# Mutating an antibody against an FtsK gamma domain-containing protein

The target is an FtsK gamma domain-containing protein from Betaproteobacteria, possibly just one domain of it. Its binding site consists of helices and adjoining loops that mix charged and nonpolar side chains.

Target sequence: MIRGHDIDESIKGSRLDPLYQEARDLVLKGRHASISMVQRHLRIGYNHAARLLEAMEGDILGPQNASGVRQFLSTVTPPAAADRRTS

Starting antibody Fv: VH: EVQLQQSGPELVKPGASVKISCKASGYIFTYFYMNWVKQSHGKNLEWIGLILPIYDTIRYNQKFKGKATLTVDKSSRTAYMELLSLTSEDSAVYYCARKRRGSISMGVWGAGTTVTVSS VL: DIQMTQTTSSLSASLGDRVTISCRASQDIGFSVHWYQQKPDGTVNLLIFYTDDLESGVPSRFSGSGSGTDYSLTISNLEQEDIATYFCQQPFDDVDTFGGGTKLEIK

Modelled complex:
Amino acid sequence: MIRGHDIDESIKGSRLDPLYQEARDLVLKGRHASISMVQRHLRIGYNHAARLLEAMEGDILGPQNASGVRQFLSTVTPPAAADRRTS
Amino acid sequence: EVQLQQSGPELVKPGASVKISCKASGYIFTYFYMNWVKQSHGKNLEWIGLILPIYDTIRYNQKFKGKATLTVDKSSRTAYMELLSLTSEDSAVYYCARKRRGSISMGVWGAGTTVTVSS
Amino acid sequence: DIQMTQTTSSLSASLGDRVTISCRASQDIGFSVHWYQQKPDGTVNLLIFYTDDLESGVPSRFSGSGSGTDYSLTISNLEQEDIATYFCQQPFDDVDTFGGGTKLEIK
């Protein structure tokens, strides 16, 4: 039988995680998909931060490359890049 | 509306302990960090620590380890901070502050609890 | 720990003035600076998060800027309700640290 607190563990690191939007906004603001940055700012463990970044695949990030790095999706305009487009 | 109701002022003797409360309403209590902040002499703000109830995460400023203990009661949506072995240096206003939705800043603050340690 | 320095501890200005409050970090903290307003009655409000993002309900006369180690809060067209102490904060390190505050008085 699944209880409410078991459901909370099942959402950890997913797009349903209460911390997902915080991690997402942090990555966009910092223009950097860094596990350590997410760890420091959200005060969470390595695996939790890594899962949050993994969950951003297809939302704002692409897949990991051979070096373990994720690039922003080409459809995403980070705040600083938007600033370069003056009217 | 998000609200944080802190317990009333405390007058305590040196060496005693005190436990102050922060009752939350208007949001999903377990989903947000609750921070505690000390303000000395109406000036300096010091972060004491935080708790995130959904994952039972607790972090302390090293300066306050052994001085402060943070707990929550999820059923009453109340955060607690206990201060131990009080000295005059612990006389301050203590705030609880909930994390802002969408950032890690402290978006909602309680009104503060004044703790006065006097002999 | 990262130190946050607000070199101006108090500032006096006239209604309608534009003022800038500075905050310097002891090391590069990227963009993670938040600004708080503490009213004389002790009420604390978040004004700006992540350097330049304005909190909901905060008047547009408040703005933030900066990067690296140097950050500022600007208040244009000062109003009587802006009498307060303003604190910067960084949560970049494992320990949140606040600046010492800048008390703003209106002549």

All structures and binding changes here were computed from predicted interfaces, not measured. Each design was built from and compared with the reference, the best design up to that point. Numbering is sequential along each chain, and residues without a heavy-chain or light-chain label belong to the target.

## Heavy-chain R to W at position 59, light-chain F to D at position 31

Heavy-chain R59 had packed against R43 and hydrogen-bonded to its backbone, while light-chain F31 lay against L26, K29, G30 and M37. With both replaced, the design was far less likely to bind, by the model, and had no reliable pose. Placing a carboxylate on a largely nonpolar patch was plausibly costly, though either mutation could have been responsible.

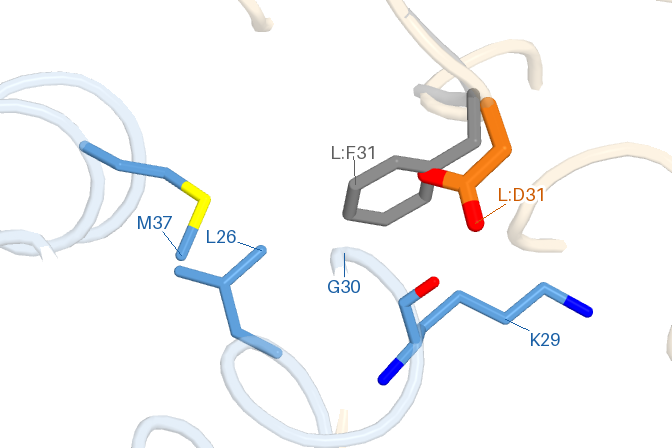
Light-chain F to D at position 31, overlaid on the reference pose near L26, K29, G30 and M37, with the old side chain gray, the new orange and the target blue. Here and below, any dashes link polar atoms that lie close in one sampled model; some don't hold up in repeat predictions, and the text doesn't count them.

## Heavy-chain R to V at position 101, light-chain D to A at position 52

Heavy-chain R101 had only grazed E22, whereas light-chain D52 formed a salt bridge with K29. Removing both charges was predicted to destabilize the complex greatly. No dependable structure emerged, but each lost charge had complemented a nearby target charge, which may explain the decline.

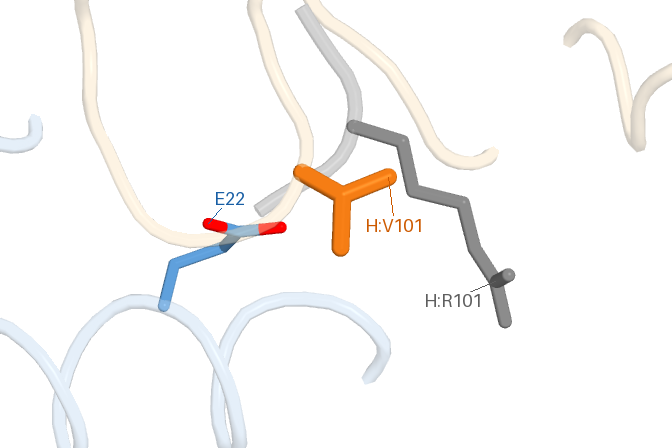
Heavy-chain R to V at position 101, beside E22.

## Heavy-chain I to L at position 54

Heavy-chain I54 had rested against D8 and P18. The leucine design was predicted to bind more weakly, and its placement was uncertain. Leucine matches isoleucine in size but branches farther from the backbone, so shape probably mattered here.

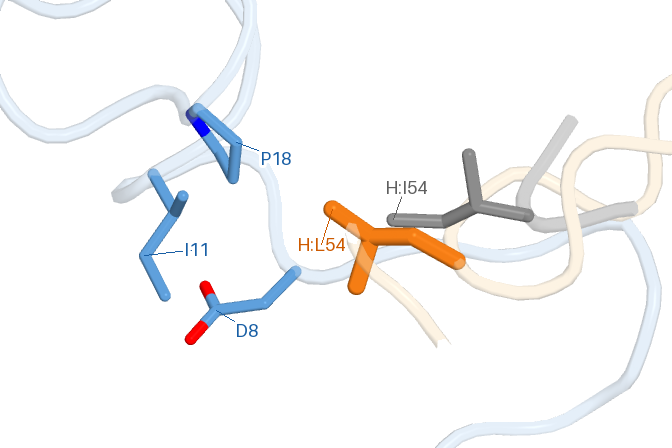
Heavy-chain I to L at position 54, near D8, I11 and P18.

## Heavy-chain T to Y at position 57, light-chain D to Y at position 94

Heavy-chain T57 and light-chain D94 had each made only glancing contact with R43. The two tyrosines were expected to enhance affinity, and this design became the reference.

Heavy-chain Y57 hydrogen-bonded to K12 and H48 and packed against I44 and H48. Light-chain Y94 leaned on R40 and made a backbone hydrogen bond to R43. The larger side chains apparently reached surface that the short ones had left unused, although their separate contributions remained unknown.

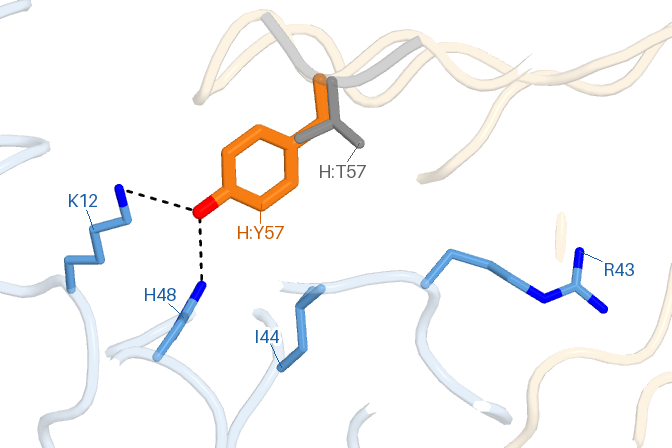
Heavy-chain T to Y at position 57, among K12, R43, I44 and H48.

## Heavy-chain Y to K at position 33 and I to F at position 54

Heavy-chain Y33 had covered L19 and hydrogen-bonded to the L42 backbone, and heavy-chain I54 touched D8 and P18. This pair of mutations was predicted to make binding much weaker, leaving no trustworthy pose. Lysine may have been a poor partner for leucine, or phenylalanine too bulky for its space.

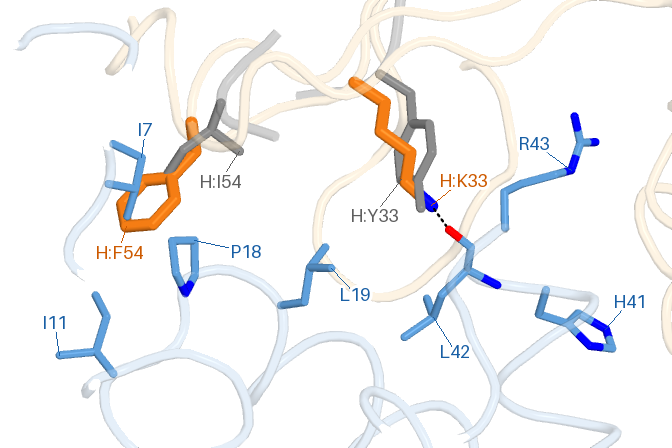
Heavy-chain Y to K at position 33 and I to F at position 54, near P18, L19 and L42.

## Heavy-chain I to W at position 54

Here tryptophan alone replaced heavy-chain I54, the neighbor of D8 and P18. It was expected to reduce affinity sharply. The model could not place the antibody with confidence, but a larger penalty than leucine's suggested limited room.

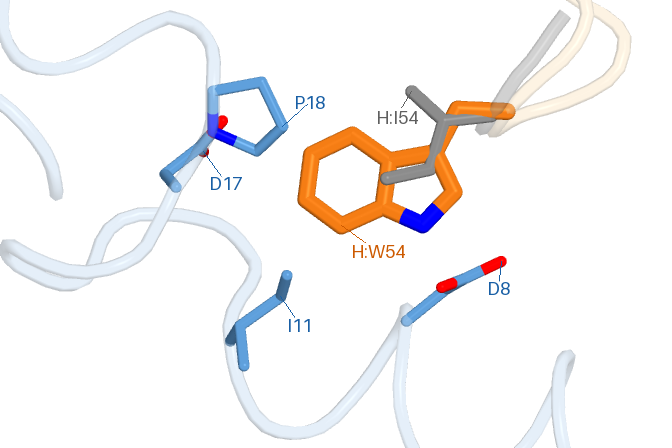
Heavy-chain I to W at position 54, overlaid on the reference pose near D8, I11, D17 and P18.

## Heavy-chain Y to W at position 57, light-chain D to S at position 52

Heavy-chain Y57 had contacted K12, I44 and H48, while light-chain D52 paired with K29 and touched A81. The model judged this design far less likely to bind and gave no firm pose. Tryptophan lacks tyrosine's hydroxyl and serine cannot form a salt bridge, so polar contacts may have suffered on both chains.

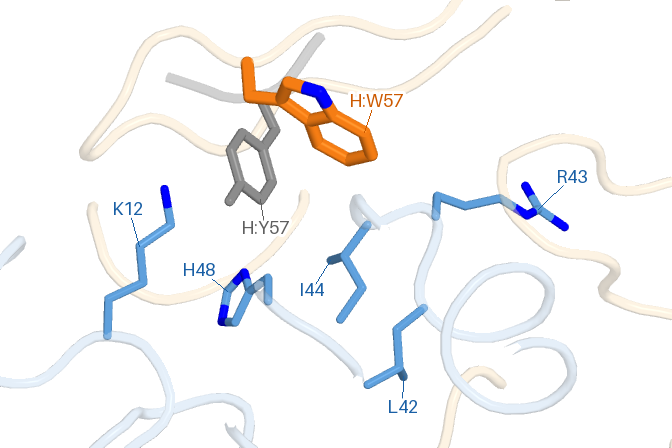
Heavy-chain Y to W at position 57, overlaid on the reference pose near K12, I44 and H48.

## Heavy-chain Y to F at position 55, light-chain D to E at position 96

Heavy-chain Y55 had packed against K12, D17 and H48 and hydrogen-bonded to D17, and light-chain D96 formed a salt bridge with R43. These conservative mutations were predicted to destabilize the complex severely, and the pose was unresolved. The missing hydroxyl, the longer acid or both could have disrupted closely fitted polar contacts.

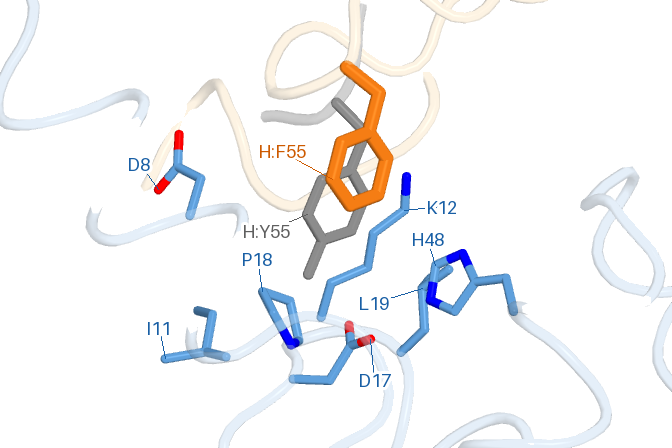
Heavy-chain Y to F at position 55, overlaid on the reference pose near K12, D17 and H48.

## Heavy-chain L to N at position 52, light-chain D to K at position 52

Heavy-chain L52 had sat against L19, and light-chain D52 against K29 and A81. The design was predicted to bind far more weakly, with no convincing arrangement. One mutation made a hydrophobic contact polar and the other put a positive charge near K29, so either was a plausible cause.

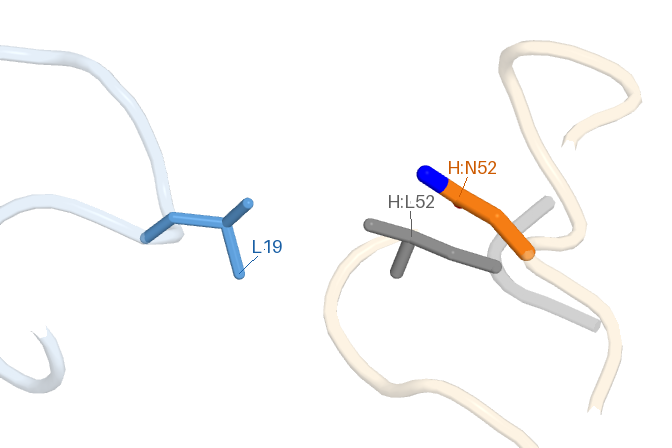
Heavy-chain L to N at position 52, overlaid on the reference pose beside L19.

## Heavy-chain Y to H at position 33, light-chain P to G at position 91

Heavy-chain Y33 had engaged L19 and the L42 backbone, while light-chain P91 merely brushed R40, H41 and R43. Together the mutations were expected to reduce affinity greatly. Without a reliable structure the cause stayed open: histidine has a shorter reach than tyrosine, and glycine may have loosened a loop that proline held rigid.

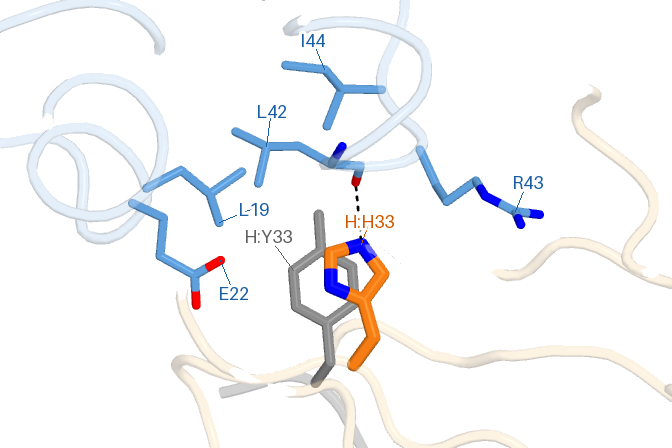
Heavy-chain Y to H at position 33, near L19, L42 and R43.

## Heavy-chain Y to L at position 55

Leucine took the place of heavy-chain Y55, which had contacted K12, D17 and H48. Binding became far less likely, by the model, and no pose was dependable. Like phenylalanine earlier, leucine could not hydrogen-bond to D17, which suggested a role for the hydroxyl, though the ring was lost too.

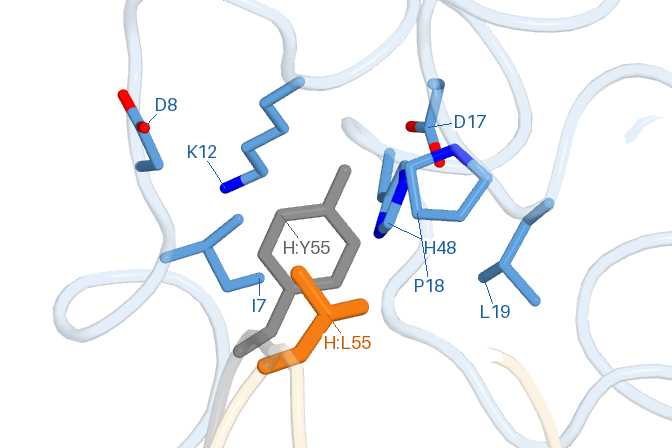
Heavy-chain Y to L at position 55, near K12, D17 and H48.

## Light-chain D to N at position 53

Light-chain D53 had formed a salt bridge with K29. Asparagine was predicted to destabilize the complex strongly, leaving its geometry uncertain. Because this mutation nearly preserved shape, the negative charge was probably what counted.

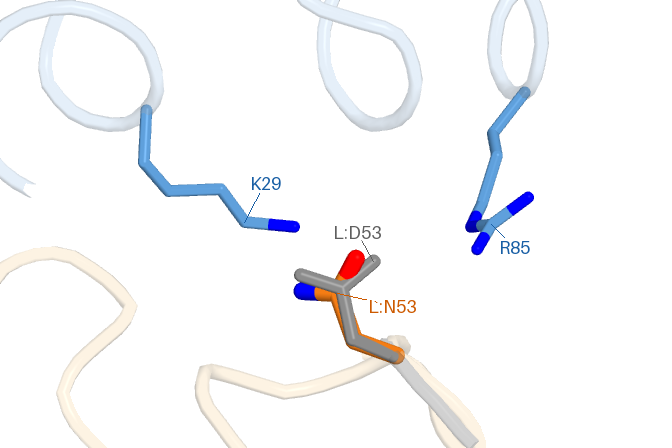
Light-chain D to N at position 53, overlaid on the reference pose near K29 and R85.

## Heavy-chain K to N at position 99

Heavy-chain K99 had packed against E22 and formed a salt bridge with it. The asparagine design was predicted to bind more tightly and became the reference.

Heavy-chain N99 hardly reached E22, but heavy-chain R101 took over the salt bridge, packed against Q21 and hydrogen-bonded to the P18 backbone. Removing the lysine seemingly let the arginine settle in and engage more of the target. A lost contact can thus be repaid by a neighbor.

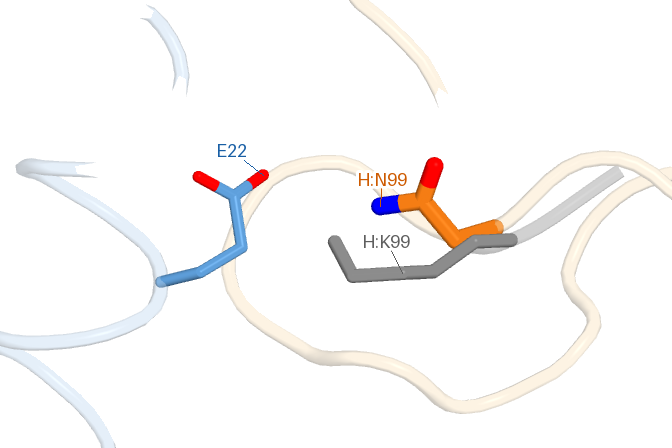
Heavy-chain K to N at position 99, beside E22.

## Heavy-chain S to P at position 103, light-chain S to A at position 32

Heavy-chain S103 had skimmed E22, and light-chain S32 touched and hydrogen-bonded to H41. The mutations were expected to reduce affinity.

Heavy-chain P103 only grazed D25, light-chain A32 kept just a faint contact with H41, and heavy-chain R101 lost its interactions with P18, Q21 and E22. Proline may have reshaped the loop carrying that arginine, but its effect could not be separated from the lost serine hydrogen bond.

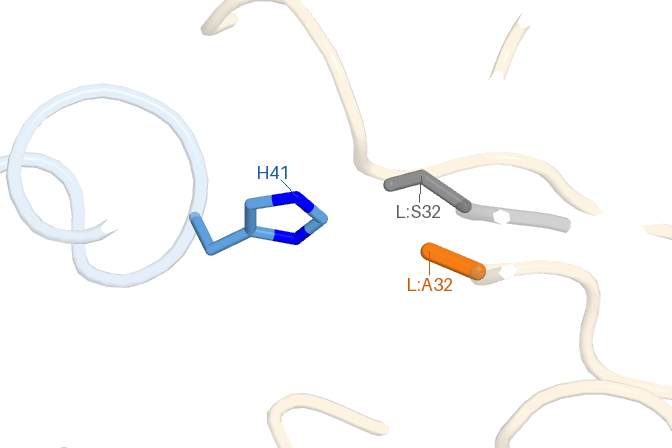
Light-chain S to A at position 32, beside H41.

## Heavy-chain I to N at position 54

This design put a polar amide in place of heavy-chain I54, next to D8 and P18. Much weaker binding was predicted, with no credible pose. Taken with the leucine and tryptophan results, this suggested that both isoleucine's shape and its nonpolar character suited the spot.

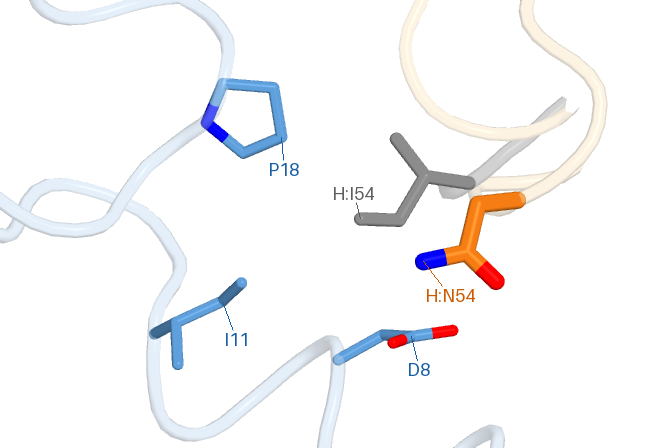
Heavy-chain I to N at position 54, overlaid on the reference pose near D8, I11 and P18.

## The resulting design and what the target wants

The best design carried heavy-chain T to Y at position 57 and K to N at position 99, plus light-chain D to Y at position 94. It had a confidently modelled interface and was predicted to bind far more tightly than the starting antibody.

Final sequence: VH: EVQLQQSGPELVKPGASVKISCKASGYIFTYFYMNWVKQSHGKNLEWIGLILPIYDYIRYNQKFKGKATLTVDKSSRTAYMELLSLTSEDSAVYYCARNRRGSISMGVWGAGTTVTVSS VL: DIQMTQTTSSLSASLGDRVTISCRASQDIGFSVHWYQQKPDGTVNLLIFYTDDLESGVPSRFSGSGSGTDYSLTISNLEQEDIATYFCQQPFDYVDTFGGGTKLEIK

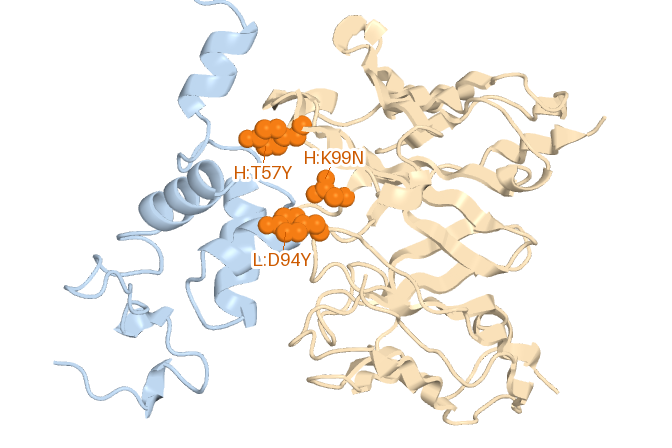
The final complex, with the target pale blue, the antibody pale orange and the mutated side chains as orange spheres.

The predictions favored isoleucine at heavy-chain 54 against D8 and P18, tyrosine at heavy-chain 55 for D17, and aspartate at light-chain 53 for K29. They also favored asparagine over lysine at heavy-chain 99, apparently freeing heavy-chain R101 to pair with E22. Tyrosines at heavy-chain 57 and light-chain 94 were favored as a pair, extending contact to K12, I44, H48 and R40.

Other preferences rested on contacts and paired mutations, so they were less certain. These included heavy-chain Y33 and L52 over L19, light-chain F31 against L26 and M37, and the light-chain acids D52 and D96 facing K29 and R43. Hydrogen bonds from heavy-chain R59 to the R43 backbone and from light-chain S32 to H41 also belonged in this group.

By these predictions, a binder should avoid changing the size, branching or polarity at heavy-chain 54, removing negative charge near K29, or dropping the tyrosine beside D17. The gains came from enlarging residues that had scarcely reached the target and from letting another side chain take over a salt bridge.